Mutating a nanobody against an ABM domain-containing protein

The target was an ABM domain-containing protein with this sequence: MTVVVTAVFTPKEGAFDDVVSALSPAIAEVHEEPGCILYAIHEAPNGQVVMIEKWENAELLDAHGAGDAVKRLNASLEGLLAEPVEVTRLAAIPAGTSAQGAL

The starting nanobody, numbered sequentially along its chain, was: QVQLVESGGGLVQAGGSLRLSCAASGRTDNIALMGWFRQAPGKEREFVAAINWSSGTTYYADSVKGRFTISRDNAKNTVYLQMNSLKPEDTAVYYCAAFLRTYDGDRRTYTSYWGQGTQVTVSS

Modelled complex:
Amino acid sequence: MTVVVTAVFTPKEGAFDDVVSALSPAIAEVHEEPGCILYAIHEAPNGQVVMIEKWENAELLDAHGAGDAVKRLNASLEGLLAEPVEVTRLAAIPAGTSAQGAL
Amino acid sequence: QVQLVESGGGLVQAGGSLRLSCAASGRTDNIALMGWFRQAPGKEREFVAAINWSSGTTYYADSVKGRFTISRDNAKNTVYLQMNSLKPEDTAVYYCAAFLRTYDGDRRTYTSYWGQGTQVTVSS
């Protein structure tokens, strides 16, 4: 079963571009990991960076979370965030058409 | 179809070591990742370690990092888990998993295969 993830990054004042710069190389690396379907960052109006992810299954997501790409990303973000990254695993509640009602 | 056979489980005292093996057979041409998950009684299955089959990149849960080492022999389609400094908390059924790359048109997808599990019991 596919898994959707949101990760919310809250940069310190003045650090938005630094957070994006830290995330960019990690994104390219994660796209090559087994099971990565989507791994993409978005700017929220309040200045947060929101990552939306989709993984083939929970097991491949677990391997990703234990990987060196995540560890290097966390190290590169040290000192840049006002609060810890908020990571949430999501299960679909399908509704409407399959194409429009689930990621 | 891939079949996975684990071996090497058993009873060991705390501080001891065990080496698990998992041999893959069948259609193994497209193995992308192999690894180990474990499940203790009354708990959900949790990730332990994995290895990317082509690159050799290793992945470890925090609870085992520094104590467990995953390795592979591509020629034998076999993954190994060396478990050192074992603790009673490591007691579980250990499952081998393999994730095979497949395609839906041009889209890369993955199919999972699981072994039947091998019991590891660490006595205090």
């Amino acid at each position: 079963m596919t898994v959707v993830v949101t990760a919310v990054f809250t940069p310190k004042e003045g650090a938005f571009d630094d957070v994006v710069s830290a995330l960019s190389p990690a994104i390219a690396e994660v796209h090559e990991e087994p099971g990565c379907i989507l791994y993409a960052i978005h700017e929220a109006p309040n200045g947060q960076v929101v990552m939306i992810e989709k993984w083939e299954n929970a097991e491949l997501l677990d391997a990703h979370g234990a990987g060196d790409a995540v560890k290097r990303l966390n190290a590169s973000l040290e000192g840049l965030l006002a609060e810890p990254v908020e990571v949430t695993r999501l299960a679909a509640i399908p509704a409407g058409t399959s194409a429009q009602g689930a990621l | 179809q891939v079949q996975l056979v684990e071996s090497g489980g058993g009873l060991v005292q705390a501080g001891g070591s065990l080496r698990l093996s998992c041999a893959a057979s069948g259609r193994t041409d497209n193995i992308a990742l192999m690894g180990w998950f474990r499940q203790a009684p009354g708990k959900e299955r949790e990730f332990v370690a994995a290895i990317n089959w082509s690159s050799g990149t290793t992945y470890y849960a925090d609870s085992v990092k520094g104590r467990f080492t995953i390795s592979r022999d591509n020629a034998k389609n076999t993954v190994y888990l060396q478990m050192n400094s074992l603790k009673p908390e490591d007691t579980a059924v250990y499952y081998c998993a393999a994730f095979l790359r497949t395609y839906d048109g041009d889209r890369r997808t993955y199919t999972s295969y699981w072994g039947q599990g091998t019991q590891v019991t660490v006595s205090s």

All structures and binding effects described here were predicted by computation, and none was measured.

The first variant, Y110W in CDR3, was a better predicted binder than the starting design. The nanobody's Tyr110 had rested against the target's loop residues Pro34, Gly35 and Glu56 and its helical Leu60. Tryptophan kept all of these, reached target Cys36 and added a backbone hydrogen bond with Glu56. The larger ring probably covered this patch more fully, and the variant became the baseline.

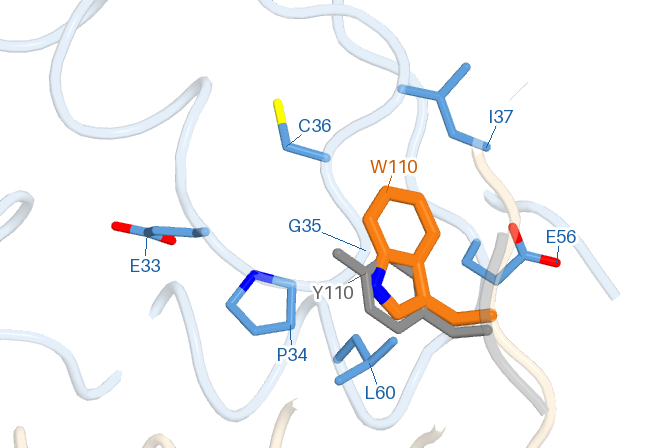
Y110W beside target residues including Pro34, Cys36, Glu56 and Leu60, with the old side chain gray, the new one orange and the target blue. The close-ups each come from a single predicted structure, whose polar contacts are dashed; a bond that most other predictions lack is treated as absent in the text.

F99I, also in CDR3, gave a large predicted loss. Phe99 had lain against Glu59 and Leu60 on a target helix, but with isoleucine the complex could not be modelled reliably. Both residues are hydrophobic, so the position seemed to need something more, perhaps the reach and flat face of a ring.

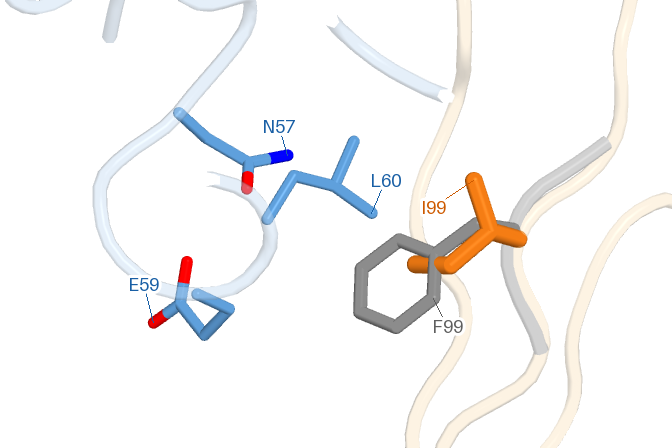
F99I with target Asn57, Glu59 and Leu60.

W110R was predicted to bind much more weakly than the baseline. No dependable binding arrangement emerged once the tryptophan was gone from the target's Pro34 to Cys36 loop, Glu56 and Leu60. Arginine might look like a partner for Glu56, but a flexible, charged chain was probably a poor substitute for the aromatic surface that tyrosine and tryptophan both supplied.

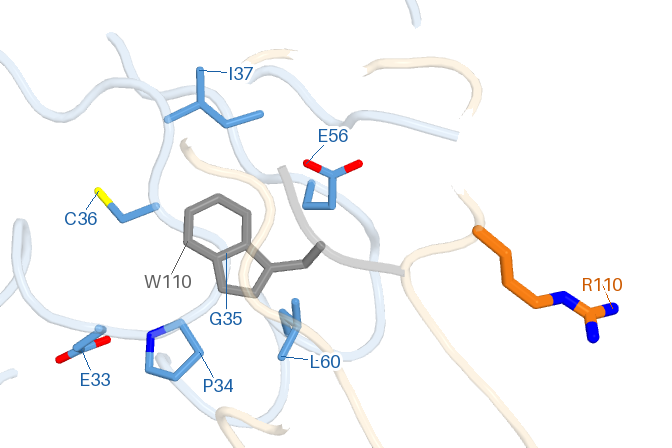
W110R laid onto the earlier design's pose, with target residues including Pro34, Cys36, Glu56 and Leu60.

The CDR3 mutation R108W ranked far worse. The nanobody's Arg108 had made a hydrogen bond to the backbone of target His31, in a helix, and the variant's placement was uncertain. Tryptophan is rigid and has only one side-chain donor, so it may have been unable to reproduce that bond.

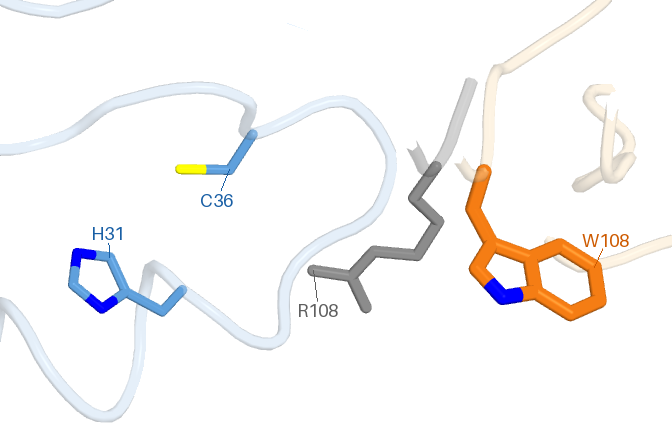
R108W with target His31 and Cys36.

In CDR1, A32F produced a much poorer predicted binder. Ala32 had sat against target Pro34, and with phenylalanine the docking became unreliable. Aromatic rings often stack well on proline, but a spot already within reach of a methyl group may have had no room for one.

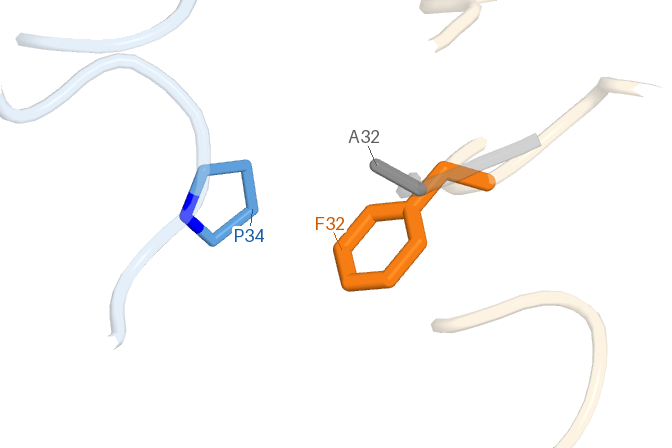
A32F with target Pro34.

Next door, L33I brought a large predicted loss. The nanobody's Leu33 had also touched target Pro34, and the variant had no trustworthy bound structure. Isoleucine is the same size as leucine but branches closer to the backbone, which suggested that shape mattered here.

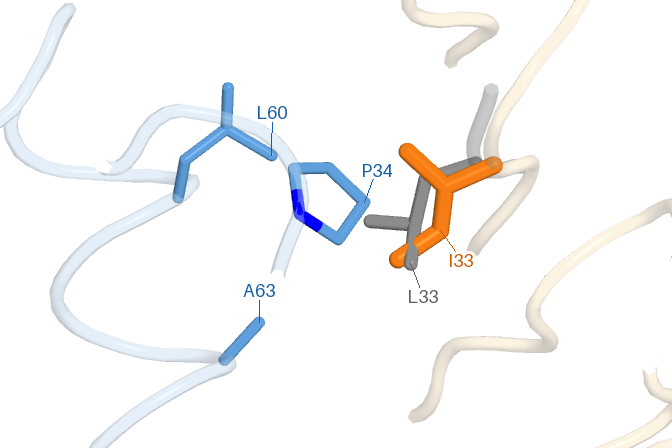
L33I with target Pro34, Leu60 and Ala63.

F99E ranked far below the baseline. It removed the CDR3 ring from target Glu59 and Leu60, leaving the binding mode unresolved. A carboxylate would be expected to repel Glu59 and offer little to Leu60. Since uncharged isoleucine had also fared badly, however, losing the ring could have been reason enough.

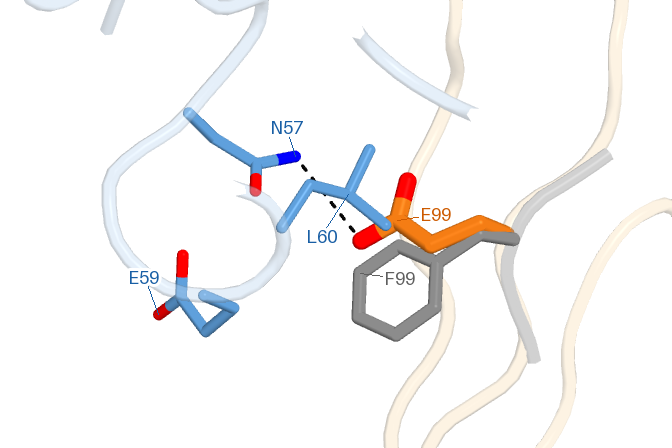
F99E with target Asn57, Glu59 and Leu60.

With L33G, the nanobody was predicted to bind far more weakly, and it could not be placed on the target with any certainty. Glycine has no side chain to take over leucine's contact with target Pro34, and its flexibility may also have loosened CDR1.

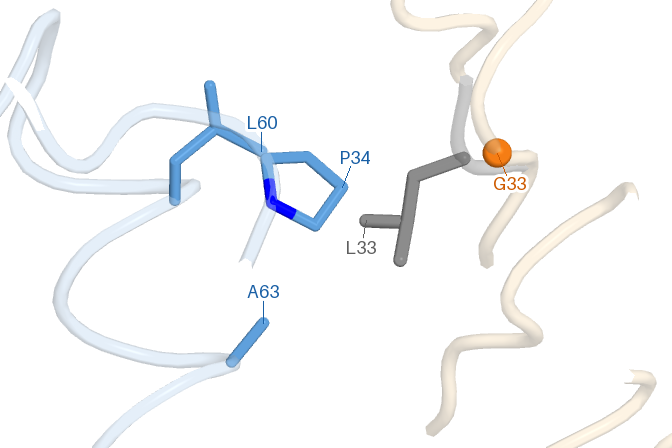
L33G laid onto the earlier design's pose, with target Pro34, Leu60 and Ala63.

L33F was a much poorer predicted binder too. Replacing the leucine beside target Pro34 with a ring gave no credible complex. A larger residue, a smaller one and an isomer had now all ranked far worse, pointing to a close fit around leucine, whether against the target or within the nanobody.

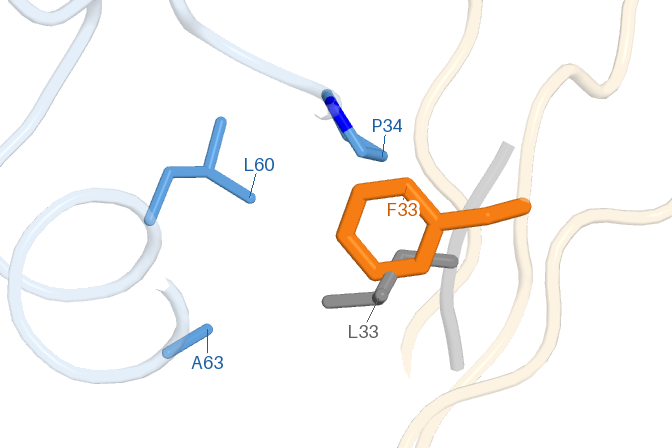
L33F with target Pro34, Leu60 and Ala63.

R107N in CDR3 led to a large predicted loss. Neither the arginine nor the asparagine touched the target consistently, yet the backbone hydrogen bond between the nanobody's Trp110 and target Glu56 disappeared. The effect may have been indirect, with Arg107 helping to hold CDR3 in shape.

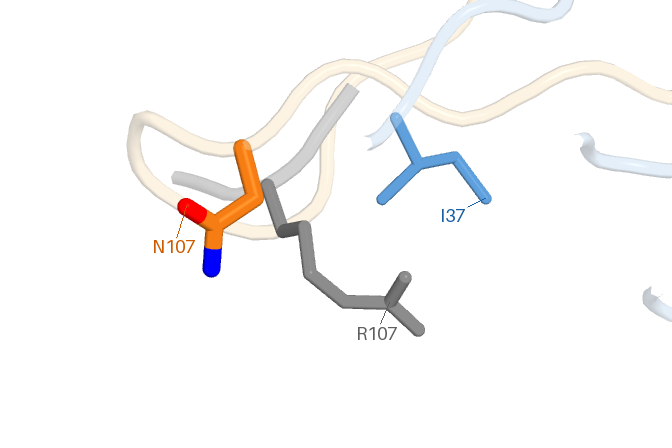
R107N with target Ile37.

R107Y ranked worse, though by less than the asparagine variant. Tyrosine likewise made no lasting contact with the target, so the contacts did not explain the result. Both replacements removed a positive charge, which may have mattered near such an acidic target surface.

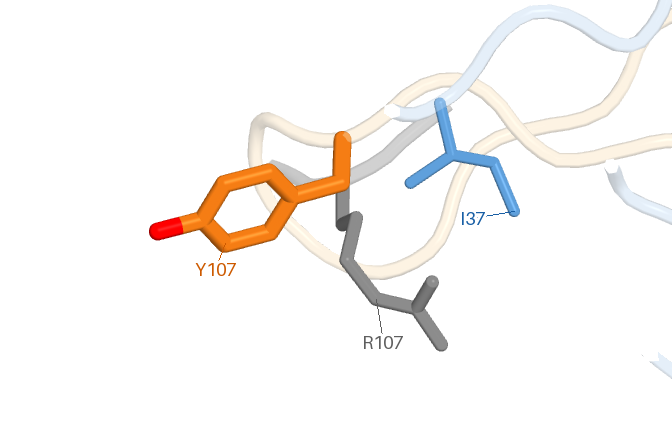
R107Y with target Ile37.

The CDR2 mutation Y59I gave a predicted gain. Tyr59 had lain across the target's Ala63 and Ala66, in a helix, and Gly67 just beyond, whereas isoleucine touched only Ala66. A compact hydrophobic group may have sat more comfortably on this surface, although the contacts alone did not show why. This variant, carrying Y110W/Y59I, became the baseline.

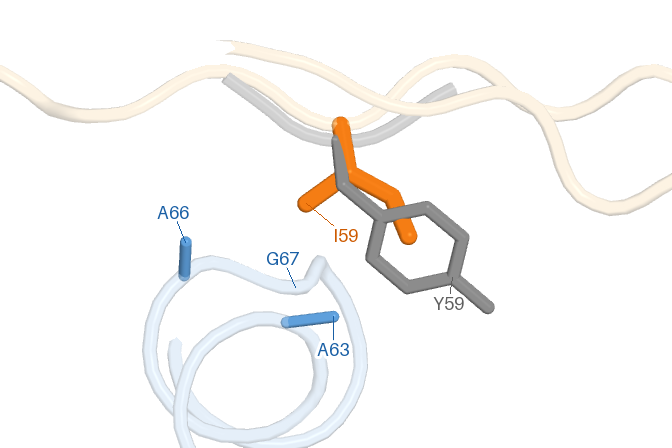
Y59I with target Ala63, Ala66 and Gly67.

A32P/L33F/S112L was predicted to bind much more weakly than that baseline. The nanobody's Ala32 and Leu33 in CDR1 had both met target Pro34, while Ser112 in CDR3 had only grazed target Asn57. No reliable complex was obtained with the three changed. L33F had caused a large predicted loss by itself on the previous baseline and could account for this one, so the other two mutations could not be judged.

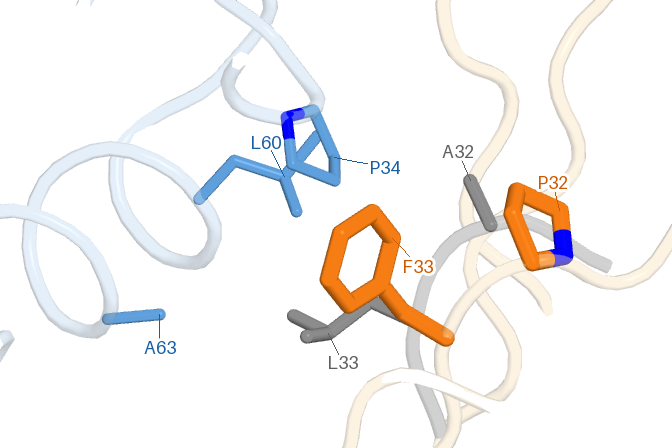
L33F and A32P laid onto the earlier design's pose, with target Pro34, Leu60 and Ala63.

R108S ranked far worse. Serine lost the arginine's hydrogen bond to the backbone of target His31 and found no stable contact in its place. The nanobody's Ala32 also came away from target Pro34. Serine was probably too short to reach, and the second loss suggested that Arg108 helped seat the neighbouring part of the interface.

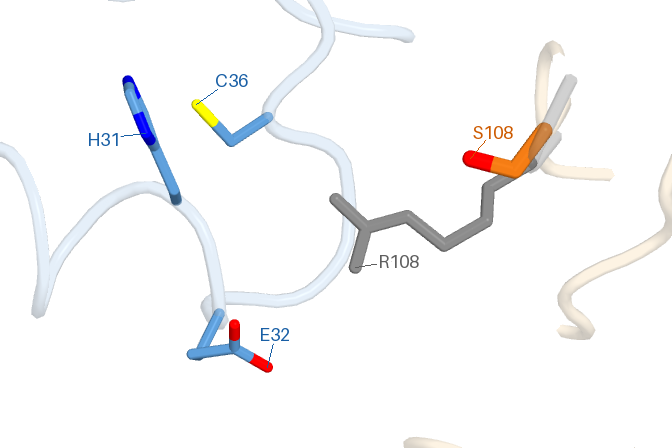
R108S with target His31, Glu32 and Cys36.

S54I/T102G/T109A was predicted to bind more tightly. Nanobody positions 54 in CDR2 and 102 in CDR3 had no persistent target contact before or after, and position 109 in CDR3 only brushed target Glu56 as either threonine or alanine. The contacts therefore offered no explanation. Altered loop shape was one possibility, but no single mutation could be credited. All three were carried into the baseline.

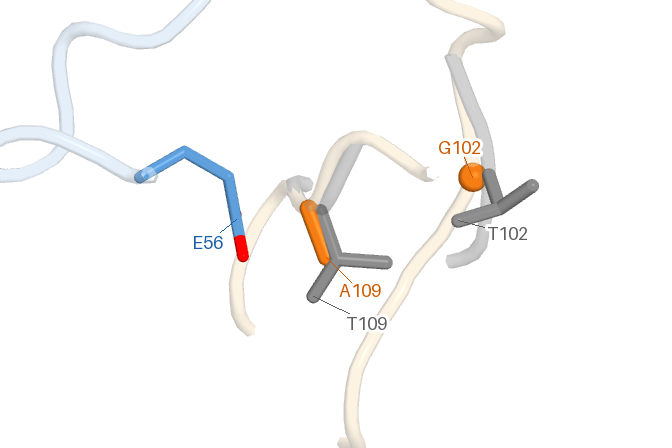
T109A and T102G with target Glu56.

R108H resulted in a large predicted loss. Histidine gave up the bond to the backbone of target His31 and instead lay against Ile37 on a target strand, while the nanobody's Arg107 gained a salt bridge with target Glu32. Meanwhile, the nanobody's Ala32 left target Pro34, and its Trp110 lost both the contact with Cys36 and the backbone hydrogen bond with Glu56. The new interactions apparently did not compensate. Taken with the tryptophan and serine variants, this suggested that arginine's long reach and hydrogen-bonding tip were both important.

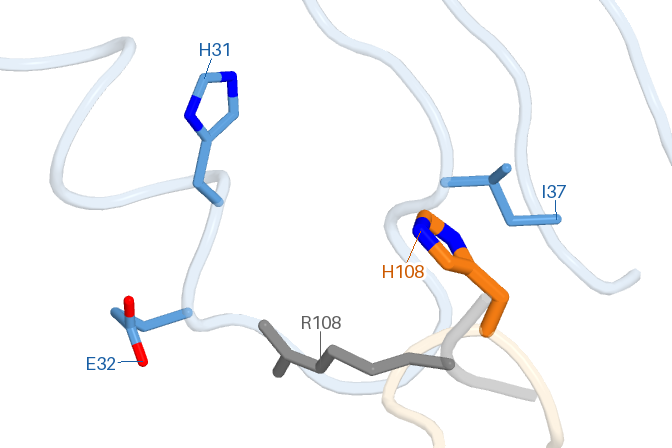
R108H with target His31, Glu32 and Ile37.

The best design overall carried S54I/Y59I/T102G/T109A/Y110W. It ranked far better than the starting nanobody, and its interface was predicted with confidence.

Its sequence was: QVQLVESGGGLVQAGGSLRLSCAASGRTDNIALMGWFRQAPGKEREFVAAINWISGTTIYADSVKGRFTISRDNAKNTVYLQMNSLKPEDTAVYYCAAFLRGYDGDRRAWTSYWGQGTQVTVSS

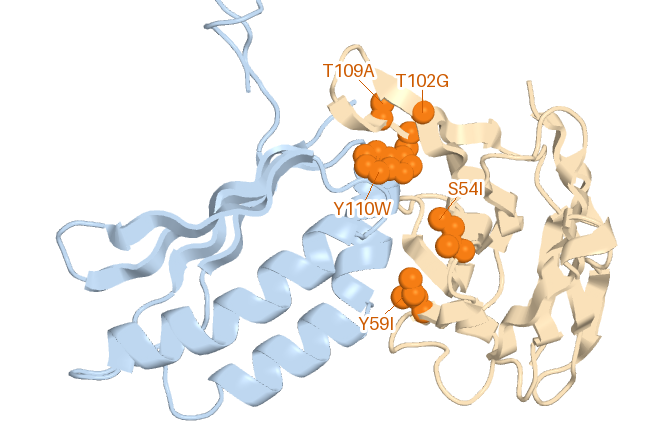
The whole final complex, with the target pale blue, the nanobody pale orange and the side chains that differ from the start as orange spheres.

For this target, the predictions favored close hydrophobic coverage of the Pro34 to Cys36 loop and the helix bearing Glu59 and Leu60. On the nanobody, that meant an aromatic residue at 110, with tryptophan preferred to tyrosine, phenylalanine at 99, and a small Ala32 alongside Leu33 against target Pro34. They also favored Arg108 for its hydrogen bond to the target's His31 backbone, Arg107 despite its lack of steady contact, and isoleucine over tyrosine at 59, facing target Ala66. Ile54, Gly102 and Ala109 were supported only as a set.

The framework supplied the rest of the modelled interface, although its side-chain preferences went untested. The nanobody's Phe37 and Trp114 lay against target Glu59, with which its Arg45 formed a salt bridge, and its Phe47 covered target Asp62, Ala63 and Ala66. The nanobody's own Asp62 paired with target Lys71, while its Lys65 placed a like charge near that same residue.

The predictions argued against trading the rings at nanobody positions 99 and 110 for charged side chains, or even for isoleucine at 99. They also disfavored a bulky ring at 32, a change of size or branching at 33, and replacing either Arg107 or Arg108.